# Refining an antibody against a RimI-like acetylase

The target is a bacterial ribosomal protein S18 acetylase RimI-like enzyme: MIKIVKATIKNLFEVAPLFDQYRVFYKQESDIEGARMFLTERLNKNESIIFLAYYQNKPAGFVQLYPMFSSVSMQHSYVLNDLFVEEVFRNKQIGGALLGKAKEFCLANRAKGLALETDVDNPAQKLYEKLNWVKDVDCFHYFWTAK

The starting binder is an antibody Fv: VH: DVQLQESGPSLVKPSQTLSLTCSVTGDSVTSNYWSWIRKFPGNRLEYMGYVSYNGNTYYNPSLKSRISITRDTSKNQYYLDLNSVTTEDTATYYCANGNFDYWGQGTLVTVSA VL: DIVLTQSPATLSVTPGNSVSLSCRASQSVSILLHWYQQKSHESPRLLIKFANERVSGIPSRFSGSGSGTDFTLSINSVETEDFGMYFCQQDFILNMTFGGGTKLEIK

In silico complex, binder last:
């Protein structure tokens, strides 16, 4: 059974380890206190929205959305920046449930939509396409490093 | 309902390793975070650390070089090992789940020559 | 470390009267502050989580308030079963700490 809640700072103990594991998956060193401080600041400043999934009452995964705006459409939108399901809970439809919750949130808030980026070889691409995300082939992404 | 029970020696000599067992019933050691807390004479409580449902650990930095928390999923138990004890480690030791709504009864361990 | 200072150290009260126990943190812990009761020969019992959330089964005479650095546990109309030690605890950082405790005793 999958239960999904909108996380608050009350969920920090449960979300921070998942966020730390997400960062380790992306080749960062584990830093659980850094994860807790980062998440606390995002939540206290309303700079992100986090949905936490439980499988059989155990914390199993999360998504984190960052607010965005479309100037051309004059609308709110969101970036789904993080999606992570702990390895022991994979293949239990938790990723799809989290993505569904993020879509419900966007609809309830009348947002333009929900954007994401993924590595070209990330197998989650099949899940996104099954759930009607459309791959953007018309844009380059440029990044300038400050220093 | 969840029940936790500490077991182990009540007397340990200085420089030895203090080893305790927490037996869990009503829940699985693979289903939660499992913590150790100790209460010193004079009512001071100290959080020692945890082992999580996936085997990850956290240790209080003041104990990091001396502490190990492990689990045995087949016995549904988790363990505290505290190396190189001194008389300052005399305390009542508690096991507890991750949100501290279930605690063991506590076991007094005296460190004395 | 985040130091939690509880006051008073001892509080004497006649059953039926109301009391307030203070917990002050050395730095902000947001609402990540929890209250426990420990009676003689018993383990700690969680009363209030997240500053003001009463745990299921805890009598309504217990309530909590505060955020940041200043927190209060209130017991409205103290009963004889309420006497014992009360501790606050923060988990704002994983190096969790407890307050020194307040002893609630019969006057």
């Amino acid at each position: 059974m999958i239960k999904i809640v909108k996380a608050t700072i009350k969920n920090l103990f449960e979300v921070a380890p998942l966020f730390d594991q997400y960062r380790v998956f992306y080749k960062q060193e584990s830093d659980i206190e850094g994860a807790r401080m980062f998440l606390t600041e995002r939540l206290n400043k309303n700079e992100s929205i986090i949905f936490l999934a439980y499988y059989q009452n155990k914390p199993a995964g999360f998504v984190q959305l960052y607010p965005m705006f479309s100037s051309v459409s004059m609308q709110h939108s969101y970036v789904l920046n993080d999606l992570f399901v702990e390895e022991v809970f994979r293949n239990k439809q938790i990723g799809g449930a989290l993505l569904g919750k993020a879509k419900e949130f966007c609809l309830a808030n009348r947002a333009k939509g929900l954007a994401l980026e993924t590595d070209v070889d990330n197998p989650a691409q099949k899940l996104y396409e099954k759930l009607n995300w459309v791959k953007d082939v018309d844009c380059f992404h440029y990044f300038w490093t400050a220093k | 309902d969840v029940q936790l029970q500490e077991s182990g020696p009540s007397l340990v000599k200085p420089s030895q390793t203090l080893s305790l067992t927490c037996s869990v019933t009503g829940d699985s050691v693979t289903s939660n975070y499992w913590s150790w807390i100790r209460k010193f004479p004079g009512n001071r409580l100290e959080y020692m650390g945890y082992v999580s449902y996936n085997g990850n650990t956290y240790y209080n930095p003041s104990l990091k070089s001396r502490i190990s928390i492990t689990r045995d999923t087949s016995k549904n138990q988790y363990y505290l090992d505290l190396n190189s004890v001194t008389t300052e480690d005399t305390a009542t030791y508690y096991c507890a789940n991750g949100n501290f709504d279930y605690w063991g009864q506590g076991t007094l361990v005296t460190v004395s020559a | 470390d985040i130091v939690l200072t509880q006051s008073p150290a001892t509080l004497s009260v006649t059953p039926g009267n109301s009391v307030s126990l203070s917990c002050r943190a050395s730095q902000s812990v947001s609402i990540l502050l929890h209250w426990y009761q420990q009676k003689s020969h018993e383990s700690p019992r969680l009363l209030i989580k997240f500053a003001n959330e009463r745990v299921s089964g805890i009598p309504s005479r217990f309530s909590g308030s505060g955020s940041g650095t200043d927190f209060t546990l209130s017991i409205n109309s103290v009963e004889t079963e309420d006497f014992g030690m009360y501790f606050c605890q923060q988990d704002f950082i994983l190096n969790m700490t407890f307050g020194g405790g307040t002893k609630l005793e019969i006057k």

The site is largely helical. Target I9 and F13 offer hydrophobic surface, surrounded by charged K10, E14, E33 and R36. The light chain covers much of this region, while heavy CDR-H1 and CDR-H2 touch F13 and reach K58, P59 and E86.

Every structure and binding outcome here is computed, with nothing measured in an assay. Numbering runs sequentially along each chain. Antibody residues are labelled heavy or light, and all others are the target's.

## Round 1: heavy Y58L and light F50L

For the variant with heavy Y58L and light F50L, predicted binding deteriorates sharply. Heavy Y58 only grazes E33, while light F50 rests against K10. The variant has no reliable pose, so the cost cannot be traced to either lost ring.

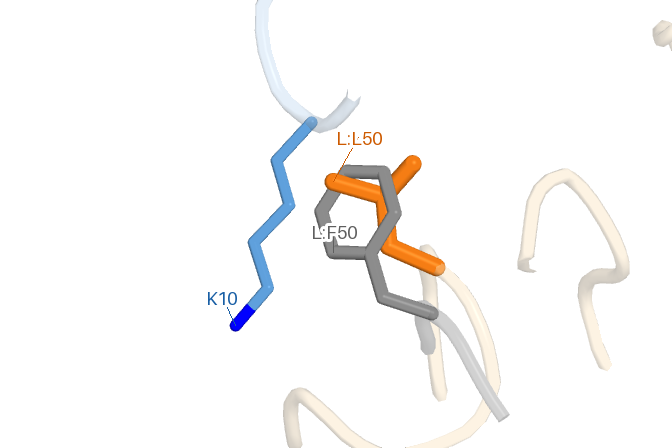
Light F50L beside target K10, with the old side chain gray, the new one orange and the target blue. Only one of the repeated predictions is pictured each time, with dashes for its possible hydrogen bonds; the description keeps to bonds found in a majority of the models.

## Round 2: heavy Y53G and light F50M

Modeling suggests that, with heavy Y53G and light F50M, the binder loses much of its affinity. Heavy Y53 hydrogen-bonds to E86 and the P59 backbone, which glycine has no side chain to reach. The ring against K10 also goes. No dependable pose emerges, and either replacement could be responsible.

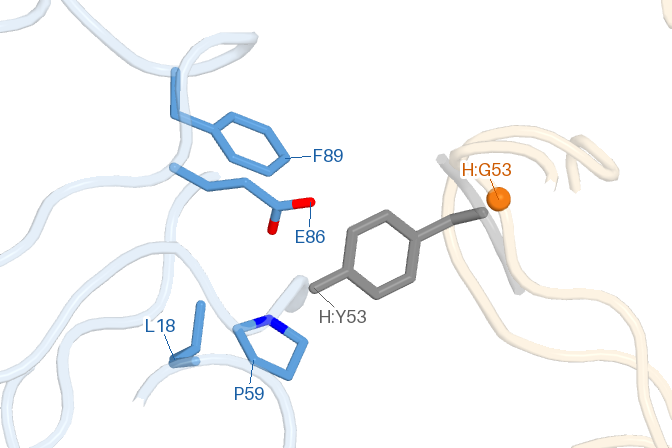
Heavy Y53G, laid onto the earlier design's pose, near target L18, P59, E86 and F89.

## Round 3: heavy N99Y and light F92L

Scoring heavy N99Y with light F92L suggests better binding, and the pair becomes the current lead. Heavy N99 has no stable contact, whereas tyrosine lies against F13 and hydrogen-bonds to E14. Light L92 keeps the phenylalanine's packing on T40 and backbone hydrogen bond to R36. Tyrosine's ring and hydroxyl plausibly suit this mixed patch, though the replacements are not tested separately.

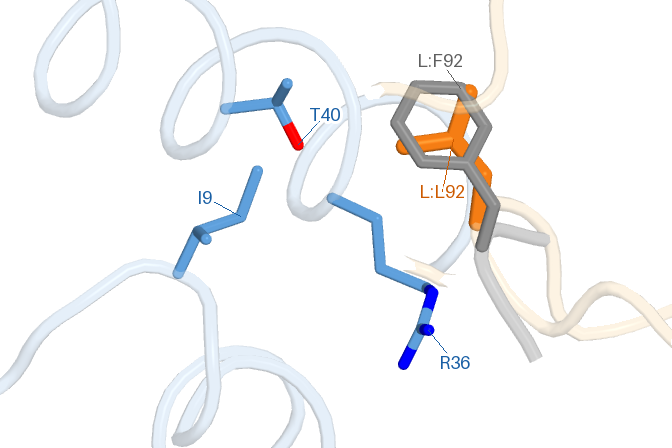
Light F92L with target I9, R36 and T40.

## Round 4: light M96P

Against the current lead, light M96P is predicted to bind worse. The methionine brushes F13, but proline makes no lasting contact. Heavy Y50 and light L94 also leave F13, and light N95 loses a backbone hydrogen bond to E33. Proline's constrained backbone may distort CDR-L3.

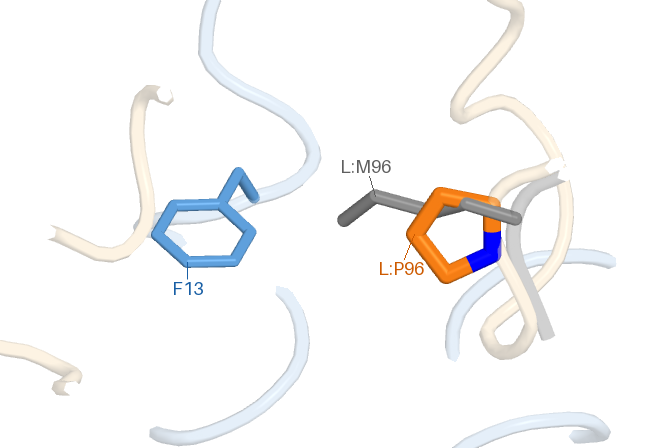
Light M96P beside target F13.

## Round 5: light L92G

With light L92G, binding probably weakens. Leucine packs against T40 and bonds to R36 through its backbone, while glycine merely skims E33 and R36. Removing the side chain likely leaves a gap and loosens the loop.

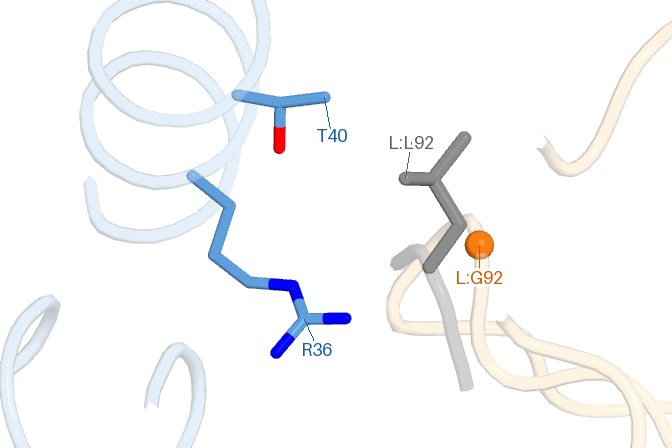
Light L92G with target R36 and T40.

## Round 6: light D91I

Upon light D91I, the binder gains modelled affinity, and this variant becomes the current lead. Both residues hydrogen-bond to R36 through the backbone. Light L94 gains packing on E33 but loses F13, and heavy-chain bonds to K58 and P59 disappear. These contacts do not clearly explain the gain; perhaps an uncharged, branched residue supports the loop better.

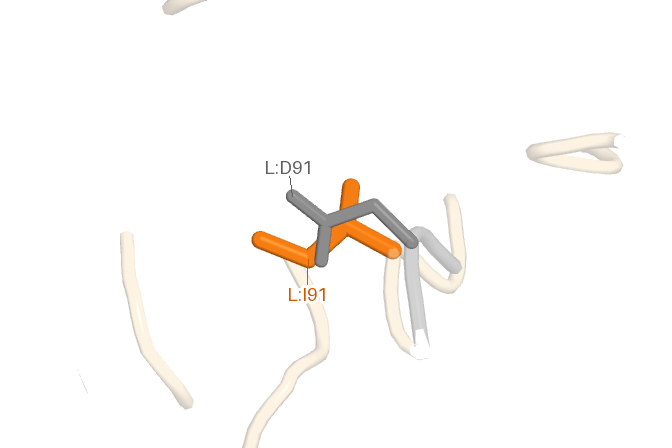
Light D91I, with no target residue close enough to be drawn.

## Round 7: light L92W

Light L92W is predicted to give far poorer binding. Leucine touches M37 and T40, whereas tryptophan touches I9 and T40 and lacks the backbone bond to R36. Light L94 also loses its bond to E33. The indole seems too bulky to let the loop sit properly.

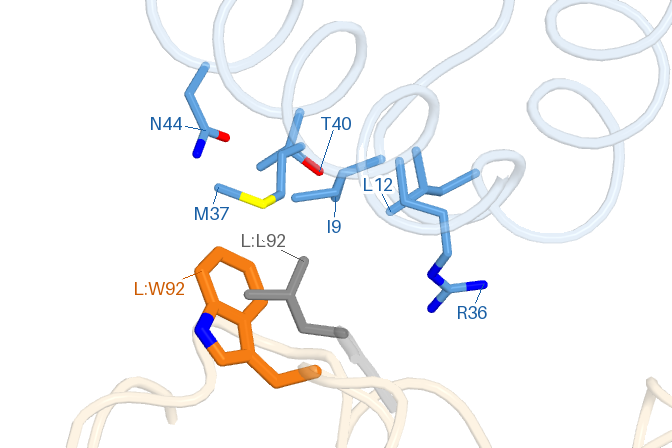
Light L92W among target I9, L12, R36, M37, T40 and N44.

## Round 8: light I31Y and light L94E

The variant with light I31Y and light L94E is judged far worse in computed binding. In the current lead, light I31 nestles against I9 and K10, and light L94 against I32, E33 and R36. Added bulk or an acid beside E33 could each interfere, but no trustworthy pose shows how.

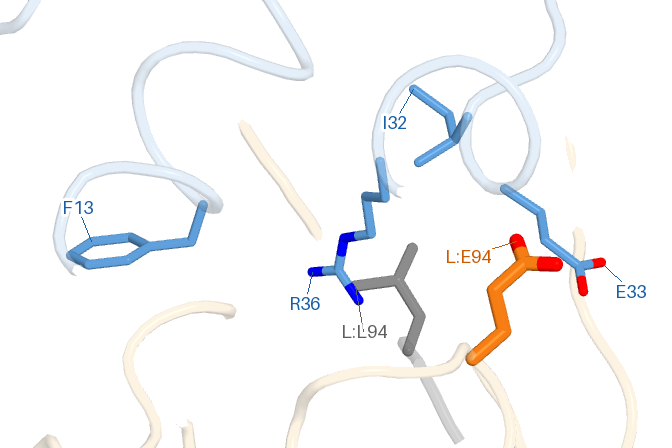
Light L94E with target F13, I32, E33 and R36.

## Round 9: heavy Y99W and light I93D

For heavy Y99W with light I93D, binding probably deteriorates greatly. Tryptophan touches E14 but lacks the tyrosine's hydrogen bond and F13 packing. Light I93, previously in faint contact with E33 and M37, becomes a negative charge near E33, and the light L94 backbone bond to that glutamate disappears. Both replacements may contribute.

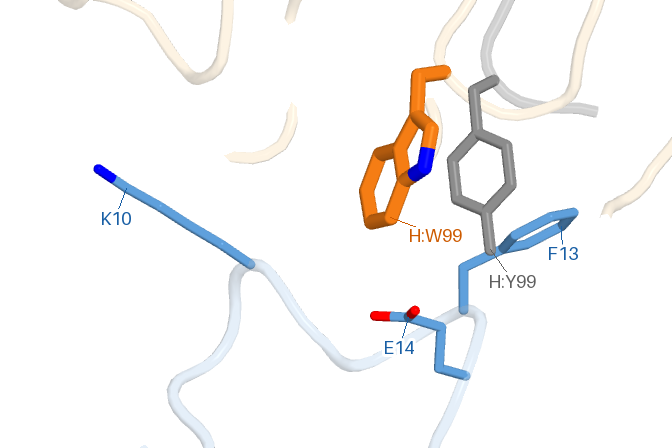
Heavy Y99W with target K10, F13 and E14.

## Round 10: light F50L

Modeling suggests that light F50L alone costs a great deal of affinity. Leucine still touches K10, so the contacts do not account for the drop. A flat aromatic face may hold lysine's long chain and positive charge better. This replacement could be enough to explain round 1.

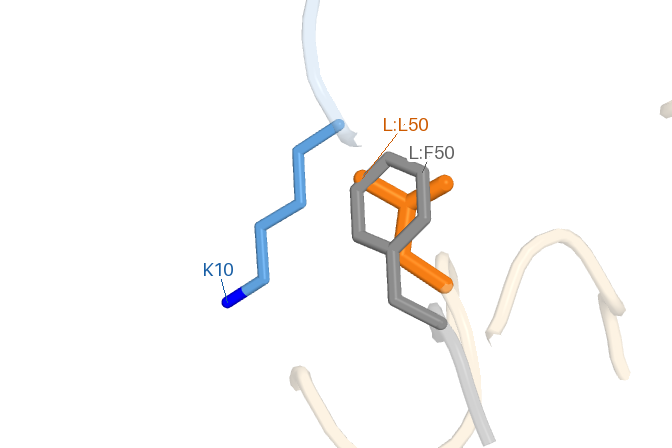
Light F50L against target K10.

## Round 11: light L94M

Scoring light L94M suggests essentially unchanged binding, so the current lead stays. Methionine preserves leucine's packing on I32, E33 and R36 and its backbone bond to E33, and also reaches F13. Another hydrophobic side chain of similar size apparently serves equally well.

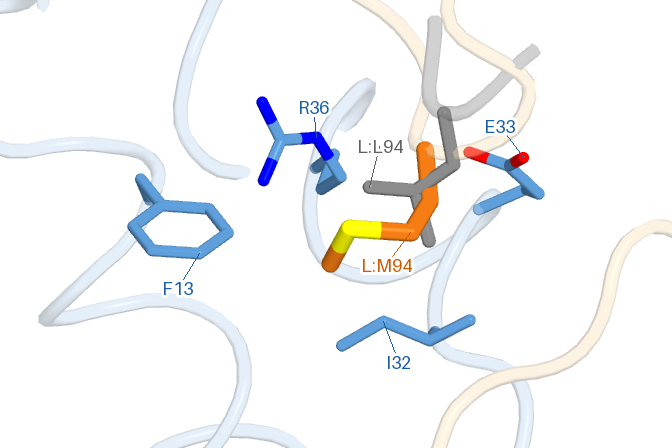
Light L94M with target F13, I32, E33 and R36.

## Round 12: light S30E and light L94N

Compared with the current lead, light S30E with light L94N is predicted to bind far worse. Glutamate retains the serine's hydrogen bond to N44 and adds packing on I9, T40 and N44. Asparagine hydrogen-bonds to R36 but no longer covers I32, and light I91 loses its R36 bond. New polar contacts may not repay lost hydrophobic packing, although neither replacement is isolated.

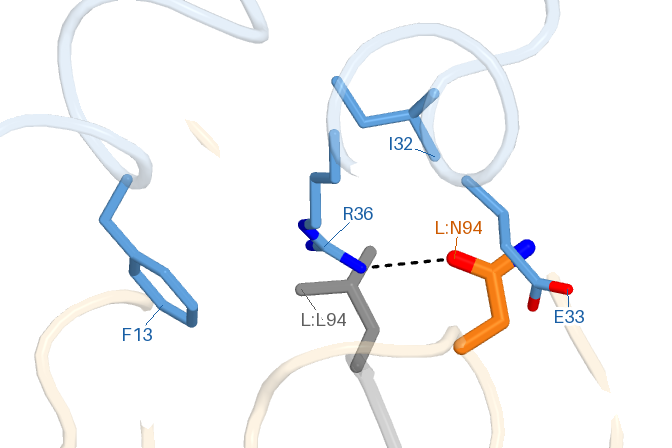
Light L94N with target F13, I32, E33 and R36.

## Round 13: light S30G

For the light S30G variant, binding probably declines. Serine hydrogen-bonds to N44, while glycine has no persistent target contact. The small hydroxyl appears to help secure CDR-L1.

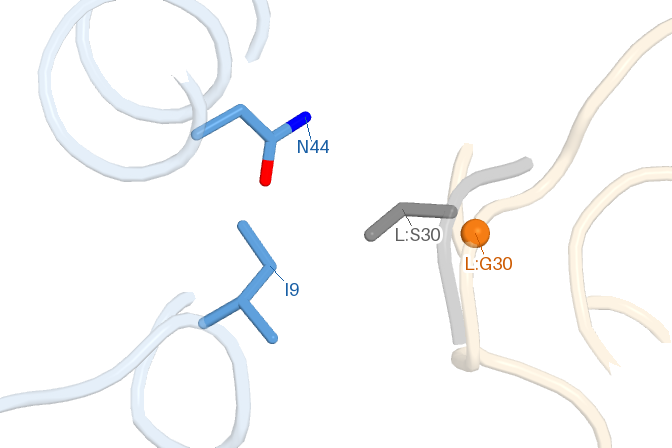
Light S30G near target I9 and N44.

## Round 14: heavy N54R

With heavy N54R, the binder retains about the same modelled affinity and the current lead is kept. Asparagine only grazes Q21 and E86, whereas arginine packs against E86 and forms a salt bridge. The cost of shedding water and ordering a long side chain may cancel that attraction.

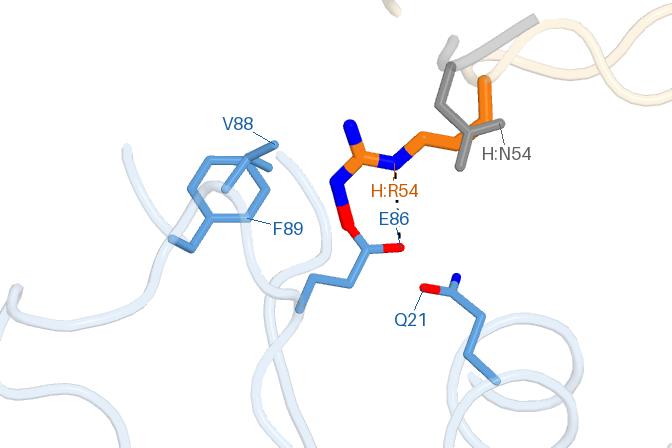
Heavy N54R near target Q21, E86, V88 and F89.

## Round 15: heavy Y33R

Heavy Y33R is predicted to leave binding about level, so it is not carried forward. Arginine lies against F13 as tyrosine does, perhaps because its guanidinium group is also flat. Light I91 and light L94 gain contact with F13 while heavy Y99 loses it, an apparently even trade.

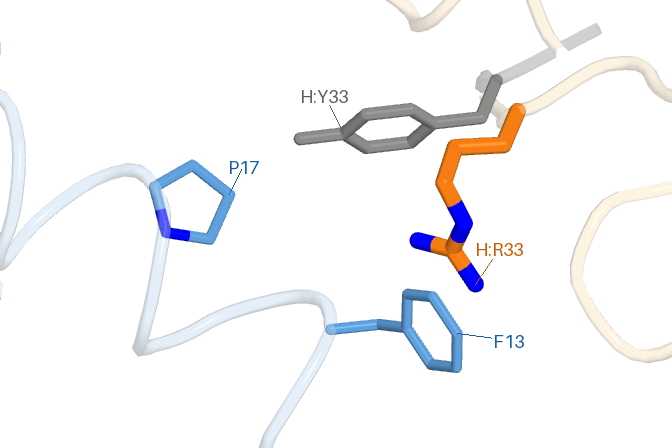
Heavy Y33R with target F13 and P17.

## Round 16: heavy Y99D and light L94D

The variant with heavy Y99D and light L94D is judged much worse in predicted binding. Heavy D99 gives up both F13 and E14. Light D94 forms a salt bridge with R36 but loses leucine's packing and sits near the like charge of E33. Other light-chain contacts with K10, R36 and T40 vanish too. Either acid could be to blame.

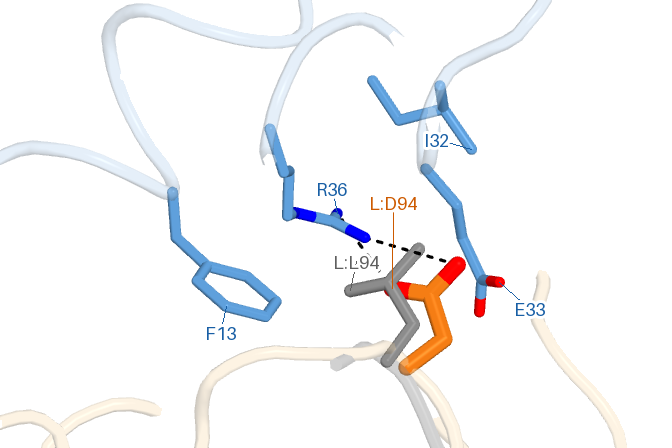
Light L94D with target F13, I32, E33 and R36.

## Round 17: light F50Q

With light F50Q, binding probably falls steeply. Glutamine still touches K10 and even hydrogen-bonds to its backbone. As with leucine, keeping the contact seems a poor substitute for keeping the aromatic ring.

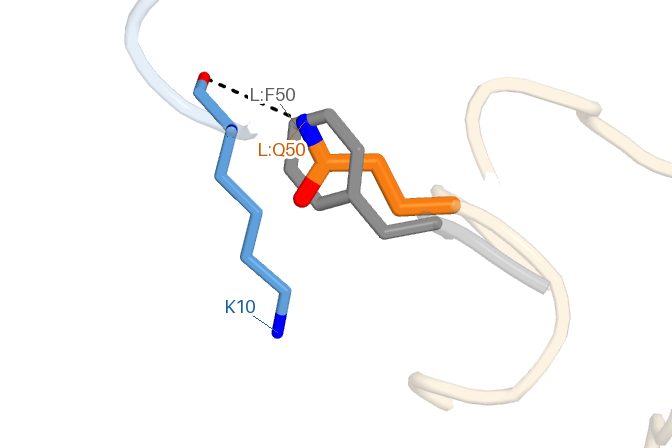
Light F50Q against target K10.

## What this target wants from a binder

The best design is the round 6 lead, combining heavy N99Y, light F92L and light D91I: VH: DVQLQESGPSLVKPSQTLSLTCSVTGDSVTSNYWSWIRKFPGNRLEYMGYVSYNGNTYYNPSLKSRISITRDTSKNQYYLDLNSVTTEDTATYYCANGYFDYWGQGTLVTVSA VL: DIVLTQSPATLSVTPGNSVSLSCRASQSVSILLHWYQQKSHESPRLLIKFANERVSGIPSRFSGSGSGTDFTLSINSVETEDFGMYFCQQILILNMTFGGGTKLEIK

Its modelled interface is confident, and it is predicted to bind far better than the start.

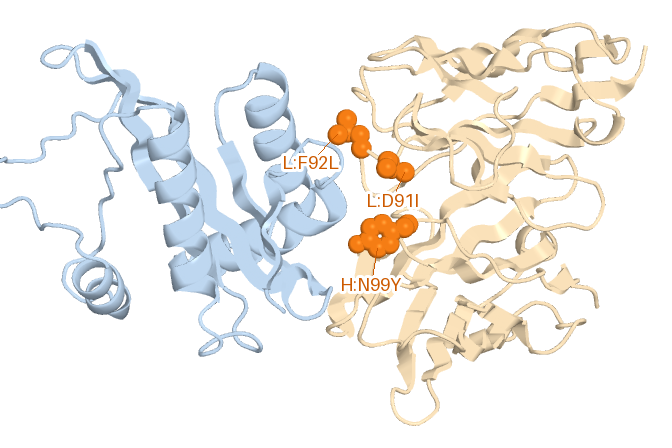
The final complex, with the target pale blue, the binder pale orange and side chains that differ from the start as orange spheres.

The predictions favor an interface carried mainly by the light chain. Around K10, keep an aromatic ring at light 50, alongside the light E53 salt bridge and the packing of light I31 and light L32 on I9. Light S30 supplies a small polar partner for N44.

In CDR-L3, they favor isoleucine over aspartate at light 91, leucine at light 92, and leucine or methionine at light 94, with backbone bonds to R36 and E33 intact. Light M96 and heavy Y33 cover F13, as does heavy Y99, whose hydroxyl can also reach E14. Arginine is tolerated at heavy 33 and heavy 54 without predicted gain.

The models argue against losing the ring at light 50, against glycine at light 30, glycine or tryptophan at light 92, and proline at light 96. Acids near E33, polar residues at light 94 and replacements of heavy Y99 also look unfavorable, though that evidence comes only from paired changes.